The target is a metal-sensitive transcriptional regulator from Chitinilyticum.

Target sequence: MTSSAKTIRPNKDALIKRVNRINGQVSAVGRMIDEERYSIDILHQVTAARNALDALSLQLLEEHARVSVDAAIGSKKGDAAVEEVLKVVRQLVK

Starting binder sequence: SREEAERRKAEILRETKRKLAEYAQEFYEKRSRNRREAAEEGGTPEAQRRLAEAFRRDFYELLEDLFELLRSYQAQLRQVDAEAAA

Co-folded model of the target and the binder:
Amino acid sequence: MTSSAKTIRPNKDALIKRVNRINGQVSAVGRMIDEERYSIDILHQVTAARNALDALSLQLLEEHARVSVDAAIGSKKGDAAVEEVLKVVRQLVK
Amino acid sequence: SREEAERRKAEILRETKRKLAEYAQEFYEKRSRNRREAAEEGGTPEAQRRLAEAFRRDFYELLEDLFELLRSYQAQLRQVDAEAAA
């Protein structure tokens, strides 16, 4: 992370609410472990938390990419913006 | 079975990577063509504006394709996990 530029997020509050829900899901995993719940049930809860993080990642990328297109039109950094998006997409497909 | 789920996920991953590469290649082919055309027109301010407009349009199209691909990828992985858990 060599750039110090901030990203304006019009839906910041909604994103934070999604993170708070994910925190609740991870906390539930801890309680299920402490309660010695059936391991398969715990794994289902872990999977739900992981899926929610995947969805959050996609939402963040989509918002970043749309801002990047608008900025690239008035910038010499257009090709770099495309490569940045492609790099993140490749990392999300693993 | 777990082996079937892993094989299915590998197929989904391979197909998703192929489509990703295809979308990227299509974008860069359009980019190269549009740059060549602008240069053949002498690089005039009008040609440069058309090049910028084409870049914007093509980039948005790439993004829409990529996001649909990612949504489909994640949905397919969730389906495989759900079937394995059943």

All structures and binding outcomes described here come from computational prediction, not from measurement.

## Methionine in the second helix

What does F67M/D81E do to the starting binder? Predicted affinity increases, and this variant becomes the reference. Binder Phe67 lies against target Leu61, Glu62 and Ala65, while Met67 keeps the first two and trades Ala65 for Leu58. A flexible chain may suit this patch better than a rigid ring. Binder Glu81 loses the salt bridge Asp81 made with target Arg50, but neither swap is tested alone.

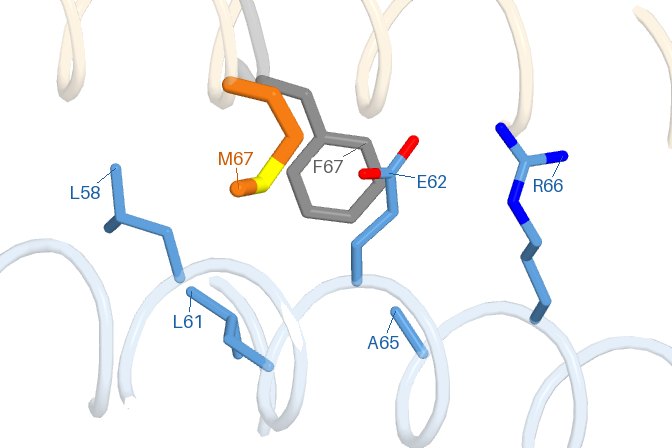
F67M beside target Leu58, Leu61, Glu62 and Ala65, with the old side chain gray, the new one orange and target residues blue. Each close-up shows one of several predicted models, with close polar atoms joined by dashes; the description keeps to bonds found in a majority of the models.

## Larger rings

Is there room for F59W/L70Y? This variant is expected to be a weaker binder. Trp59 keeps the contacts of Phe59 with target Ala65, Val69, Val82 and Val85, adding a backbone hydrogen bond to Ala65. Tyr70, however, loses target Val89, and binder Gln74 loses target Asp54 and Leu58. The extra bulk may disturb how the second helix sits.

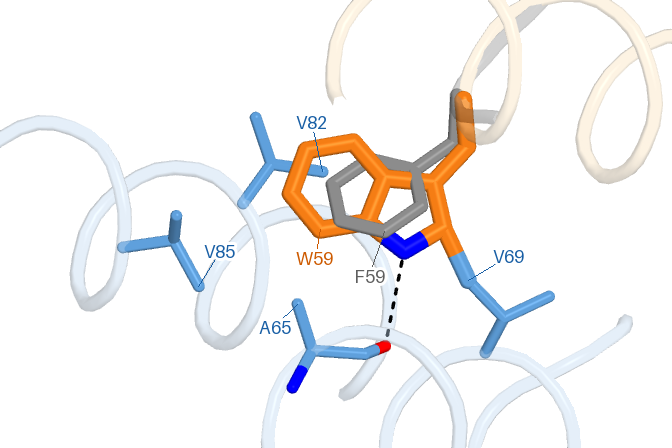
F59W among target Ala65, Val69, Val82 and Val85.

## Trimming the first helix

How does T16S/L20S/R31T/Q74H fare? Predicted affinity stays about level, so the reference stands. The shortened binder side chains give up most of their contact with target Val93, Val89 and Arg90, along with a salt bridge to Asp79. His74 meets target Asp54 and Leu58 as Gln74 did. New polar links from binder Arg78 to target Asn51 and binder Glu81 to target Arg50 may compensate.

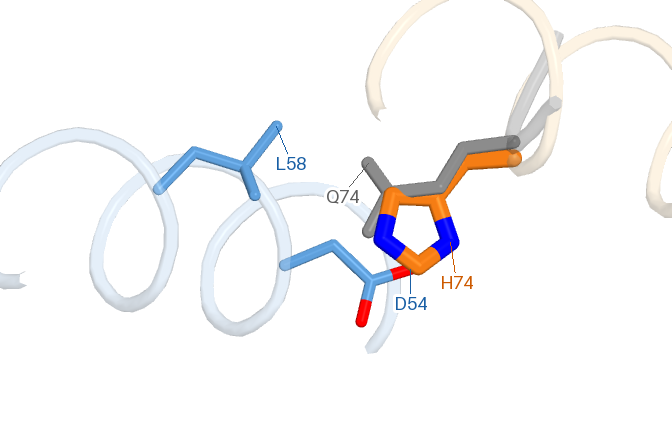
Q74H next to target Asp54 and Leu58.

## Reshaping nonpolar side chains

Does L20I/A24M make a difference? It is expected to bind about as well as the reference. Ile20 keeps target Val89 and exchanges Arg90 for Val93. Met24 touches target Leu86 just as alanine did, while binder Tyr28 and Leu66 lose that residue. Contacts seem to be redistributed without a net gain.

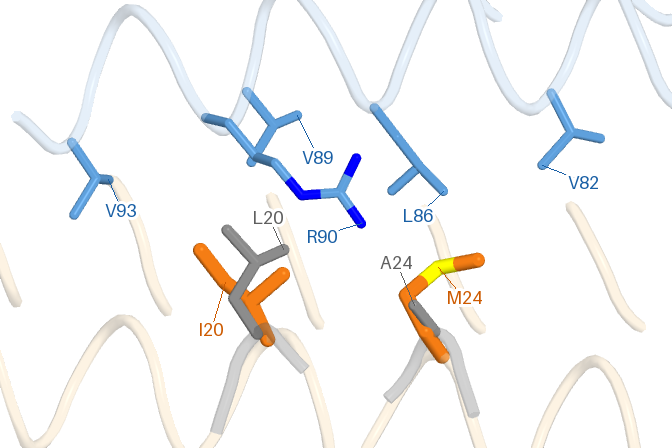
L20I and A24M facing target Leu86, Val89, Arg90 and Val93.

## The ring at 55

What follows from T16M/F55L? Predicted affinity hardly moves. Met16 only grazes target Val93, and Leu55 rests against target Ile73 where Phe55 reached Val69, Gly78 and Val82. The ring at 55 appears replaceable, at least by another nonpolar group.

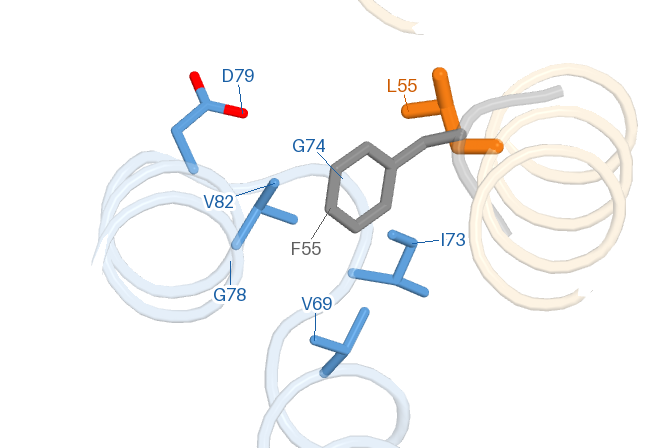
F55L near target Val69, Ile73, Gly78 and Val82.

## A charge reversal

How does the binder respond to Y28T/R56D? Predicted affinity decreases sharply. Thr28 loses tyrosine's hydrogen bond to target Glu83 and most of its contact with Leu86. Binder Arg56 paired with target Asp70 and touched Ile73, and Asp56 does neither. The binder shifts, its Leu13 leaving target Val93 and Lys94 for Asn51 and Asp54. Repulsion from target Asp70 is a plausible cause, though the swaps are not separated.

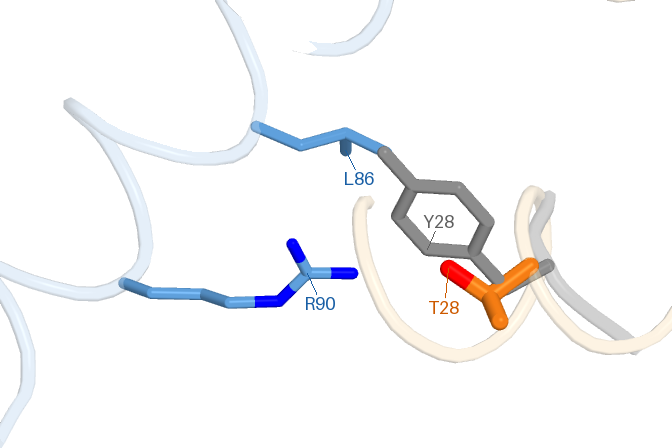
Y28T near target Leu86 and Arg90, with the old binder laid onto the new pose.

## Changes across both helices

What about T16S/L20F/Y28N/L63A? This is expected to be a much weaker binder, and it cannot be placed reliably on the target. In the reference, binder Thr16, Leu20 and Tyr28 cover target Val93, Val89 and Leu86, while binder Leu63 meets target Ala65 and Arg66. Altering so much nonpolar surface together may be the problem, but no single swap can be blamed.

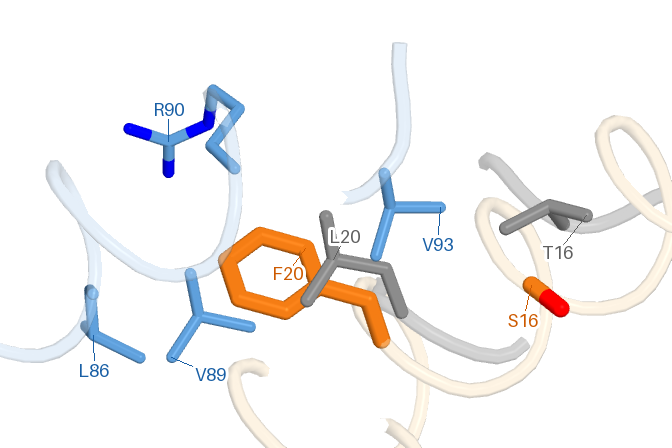
L20F and T16S with target Leu86, Val89, Arg90 and Val93.

## Phenylalanine at 17

How does K17F/L63M compare? Predicted affinity decreases. Phe17 gains contact with target Arg90 and Val93, which lysine scarcely reached. Met63 keeps target Ala65 but loses Arg66, and binder Leu13 loses target Lys94. Other contacts are gained nearby, so these changes do not clearly explain the decline.

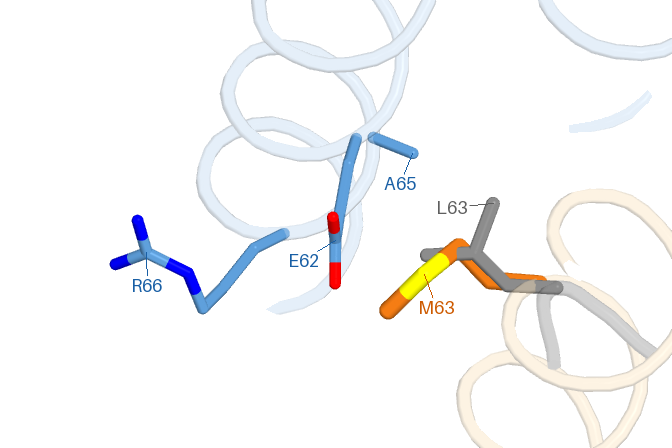
L63M beside target Glu62, Ala65 and Arg66.

## Moving an aromatic group

What comes of A24F/Y28M? Expected binding is essentially unchanged. Phe24 touches only target Leu86, as alanine did, and Met28 makes no lasting contact. The hydrogen bond from binder Tyr28 to target Glu83 therefore looks dispensable.

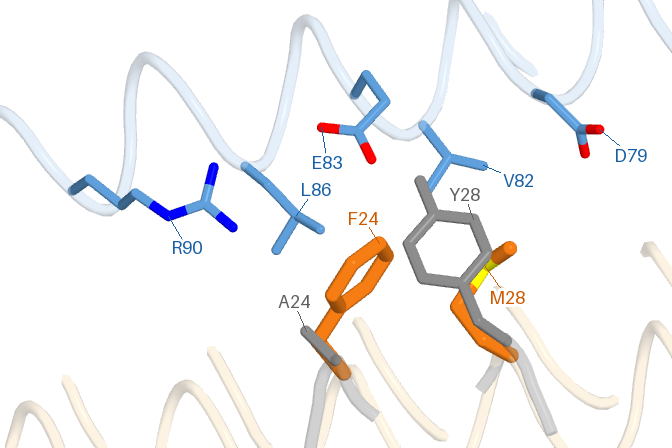
A24F and Y28M near target Glu83, Leu86 and Arg90.

## Neighboring phenylalanines

Where does F55Y/F59L lead? The variant is expected to be a weaker binder. Tyr55 forms hydrogen bonds to target Gly78 and Asp79 but leaves Val69 and Val82. Leu59 loses target Ala65 and Val85, and binder Arg56 loses its salt bridge to target Asp70. The new hydrogen bonds apparently do not repay these losses.

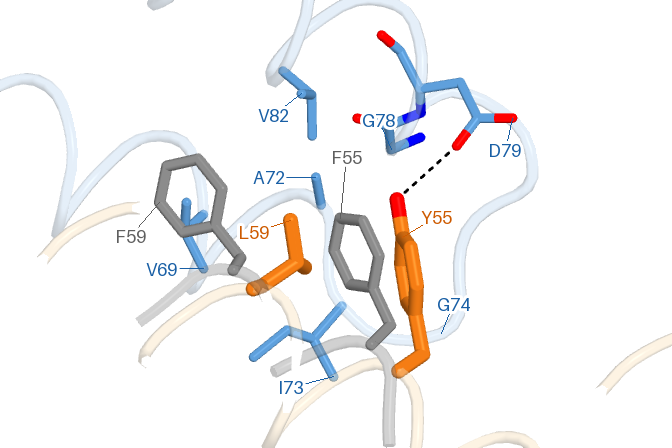
F55Y and F59L around target Val69, Gly78, Asp79 and Val82.

## Removing hydroxyls

What is the effect of Y28L/Y60F/M67L/Y73F? Predicted affinity holds roughly steady. Replacing the binder's three tyrosines removes hydrogen bonds to target Glu83, Asp70 and the Lys94 backbone, while Leu67 retains only target Glu62. Phe60 and Phe73 still meet the target, and binder Glu64 gains a salt bridge to target Arg66. None of the lost bonds seems essential.

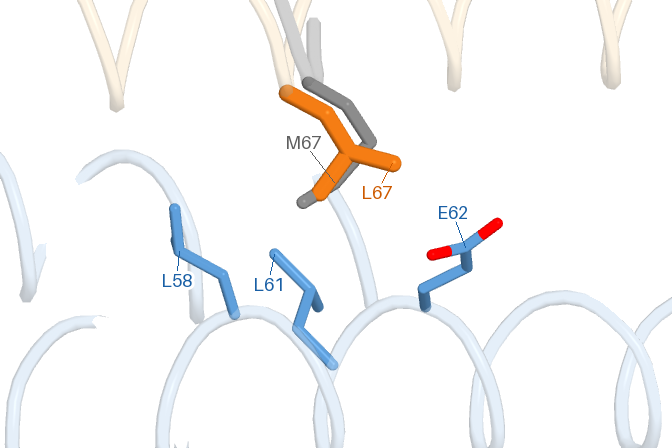
M67L beside target Leu58, Leu61 and Glu62.

## Tryptophan at 63

How does K17R/Y28E/A52G/L63W turn out? Predicted affinity decreases. Arg17 bonds to the backbone of target Val93, while Glu28 and Gly52 have no persistent partner. Trp63 spreads over target Leu61, Glu62 and Ala65, and binder Phe59 loses target Val85. The large ring could be crowding the interface, and glycine could loosen the second helix.

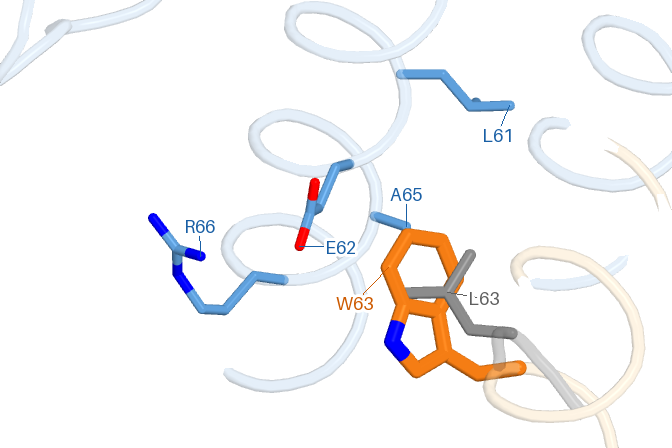
L63W against target Leu61, Glu62, Ala65 and Arg66.

## Lysine at 70

What happens with A24V/F27W/A52G/L70K? A far weaker binder is expected, with no dependable placement on the target. Binder Leu70 normally nestles among target Leu58, Val89 and Leu92, where burying a lysine's charge should be costly. That is a likely cause, although glycine in the helix and a larger ring at 27, beside target Val82, could contribute.

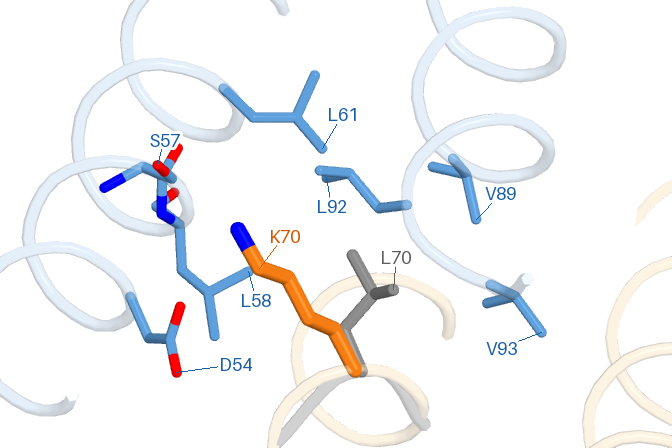
L70K near target Leu58, Val89 and Leu92, with the variant laid onto the earlier design's pose.

## Valine and histidine

What does L63V/Y73H bring? Predicted affinity decreases. Val63 keeps target Ala65 but loses Arg66. His73 still touches target Val93, but its hydrogen bond moves from the backbone of Lys94 to that of Val93. Histidine may suit the target's tail less well, though the two swaps are hard to disentangle.

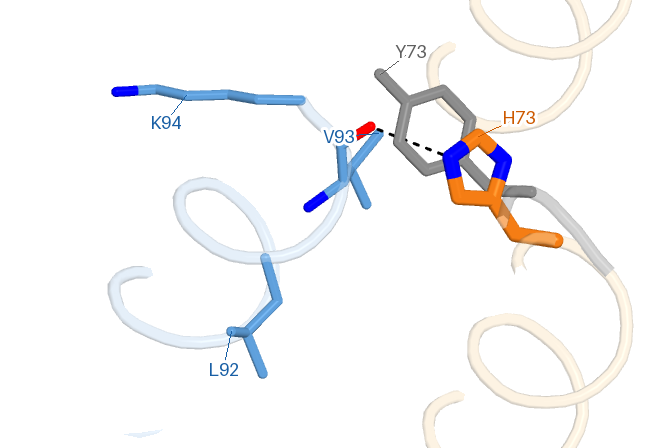
Y73H beside target Leu92, Val93 and Lys94.

## Glutamate at 24

And how does A24E/Y60S/L63V/R78Q do? It is expected to be a stronger binder and becomes the new reference. Glu24 keeps target Leu86 and gains a salt bridge to Arg90, despite lying near the like-charged Glu83. Ser60 gives up tyrosine's hydrogen bond to target Asp70, while Val63 and Gln78 retain target Ala65 and Asn51.

Binder Arg56 now bonds to the backbone of target Val69, and binder Phe59 reaches target Ser68. Smaller residues at 60 and 63 may let the helix settle differently. The gain belongs to the set, especially as Val63 also appeared in the previous variant.

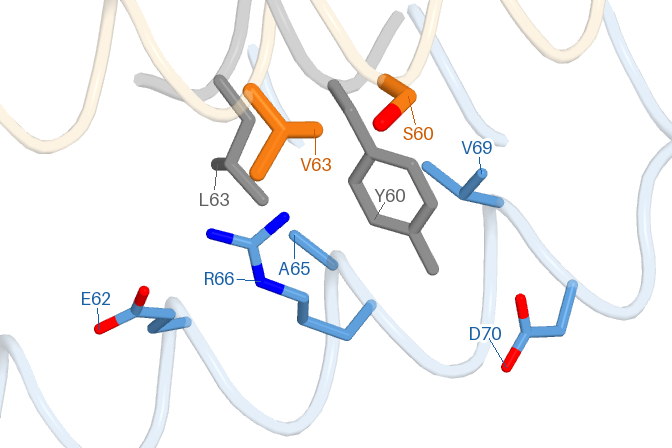
L63V and Y60S facing target Ala65, Arg66, Val69 and Asp70.

## Leucines for glutamates

How does E24L/E64L compare with this reference? Predicted affinity decreases steeply. Leu24 keeps target Leu86 but cannot pair with Arg90, and Leu64 loses a faint contact with target Arg66. Binder Leu20, Arg56 and Leu66 also shed contacts. Acidic groups near these target arginines may help, though earlier designs managed with nonpolar residues at 24.

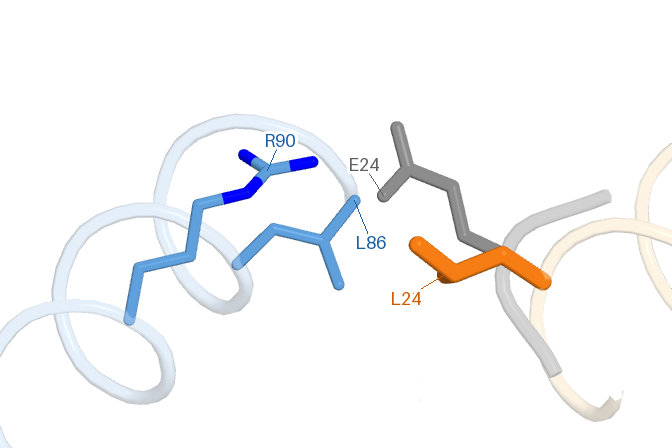
E24L beside target Leu86 and Arg90.

## Three leucines and a valine

What results from L13D/L20A/V63I/L70I? This variant is expected to be a much weaker binder. Asp13 largely abandons target Val93 and Lys94, Ala20 leaves Val89 and Arg90, and Ile70 loses Leu92. Ile63 adds target Val69. Since serine at 20 was tolerated earlier, the damage more likely comes from 13, 70 or the combined loss of nonpolar cover.

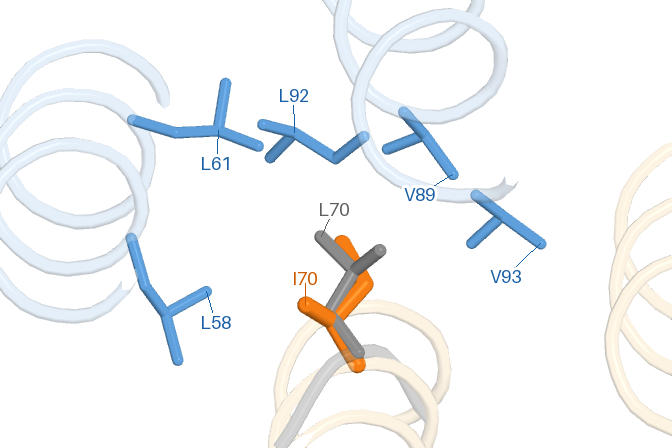
L70I among target Leu58, Val89 and Leu92.

## Replacing two tyrosines

Does Y28K/Y73Q shift the balance? Predicted affinity is about the same, and the reference stays. Lys28 lets go of target Leu86, again suggesting a tolerant position. Gln73 preserves both the contact with target Val93 and the backbone hydrogen bond to Lys94, so an aromatic ring seems unnecessary there.

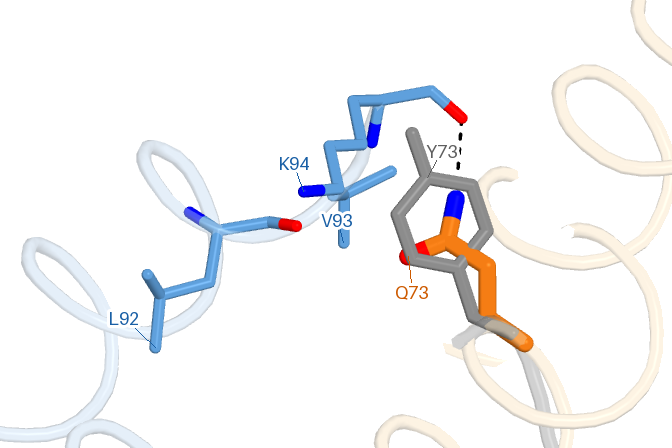
Y73Q next to target Leu92, Val93 and Lys94.

## Alanine at 24

What is the result of T16S/E24A/Q48L/Y73H? Predicted affinity decreases. Ser16 only brushes target Val93, and Ala24 forfeits the salt bridge to target Arg90. Position 48 stays clear of the target, and His73 keeps tyrosine's contacts. The lost bridge is a reasonable suspect, but histidine at 73 has also accompanied a decline before.

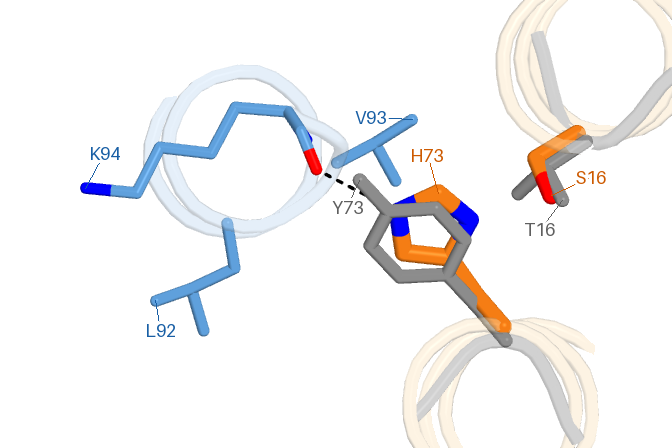
Y73H and T16S near target Leu92, Val93 and Lys94.

## What the target asks of a binder

The best design combines F67M/D81E with A24E/Y60S/L63V/R78Q. It is expected to be a much stronger binder than the start, and its interface is modelled with confidence.

Final binder sequence: SREEAERRKAEILRETKRKLAEYEQEFYEKRSRNRREAAEEGGTPEAQRRLAEAFRRDFSELVEDLMELLRSYQAQLQQVEAEAAA

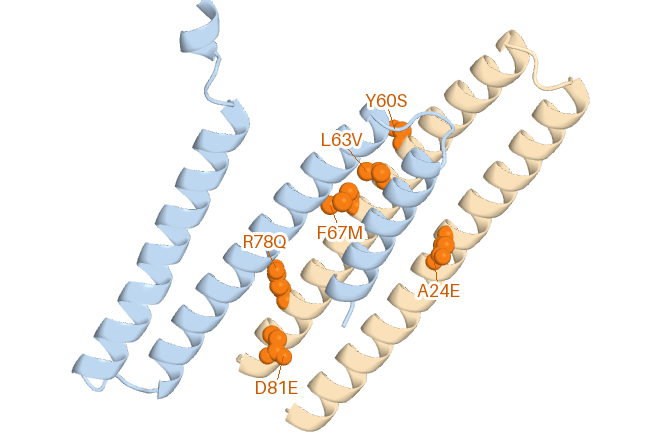
The whole final complex, with the target pale blue, the binder pale orange and side chains that differ from the start as orange spheres.

The predictions favor a nonpolar core on the binder's second helix: Phe59 against target Val69, Val82 and Val85, Met67 against target Leu58 and Leu61, and Leu70 among target Leu58, Val89 and Leu92. Every variant that alters 59 or 70 has lower predicted affinity, though always with other swaps present. Binder Phe55, Leu66 and Leu13 extend this cover toward target Ile73, Leu86 and Val93.

Around the core, the predictions favor binder Glu24 facing target Arg90, Arg56 near target Asp70, and small side chains at 60 and 63 in combination. Binder position 28 accepts several substitutes, and 73 accepts phenylalanine or glutamine. The changes to avoid, each seen only alongside others, are a charge at 70, an acid at 13 or 56, bulk at 63, glycine at 52, histidine at 73, and removing the glutamates at 24 and 64 together.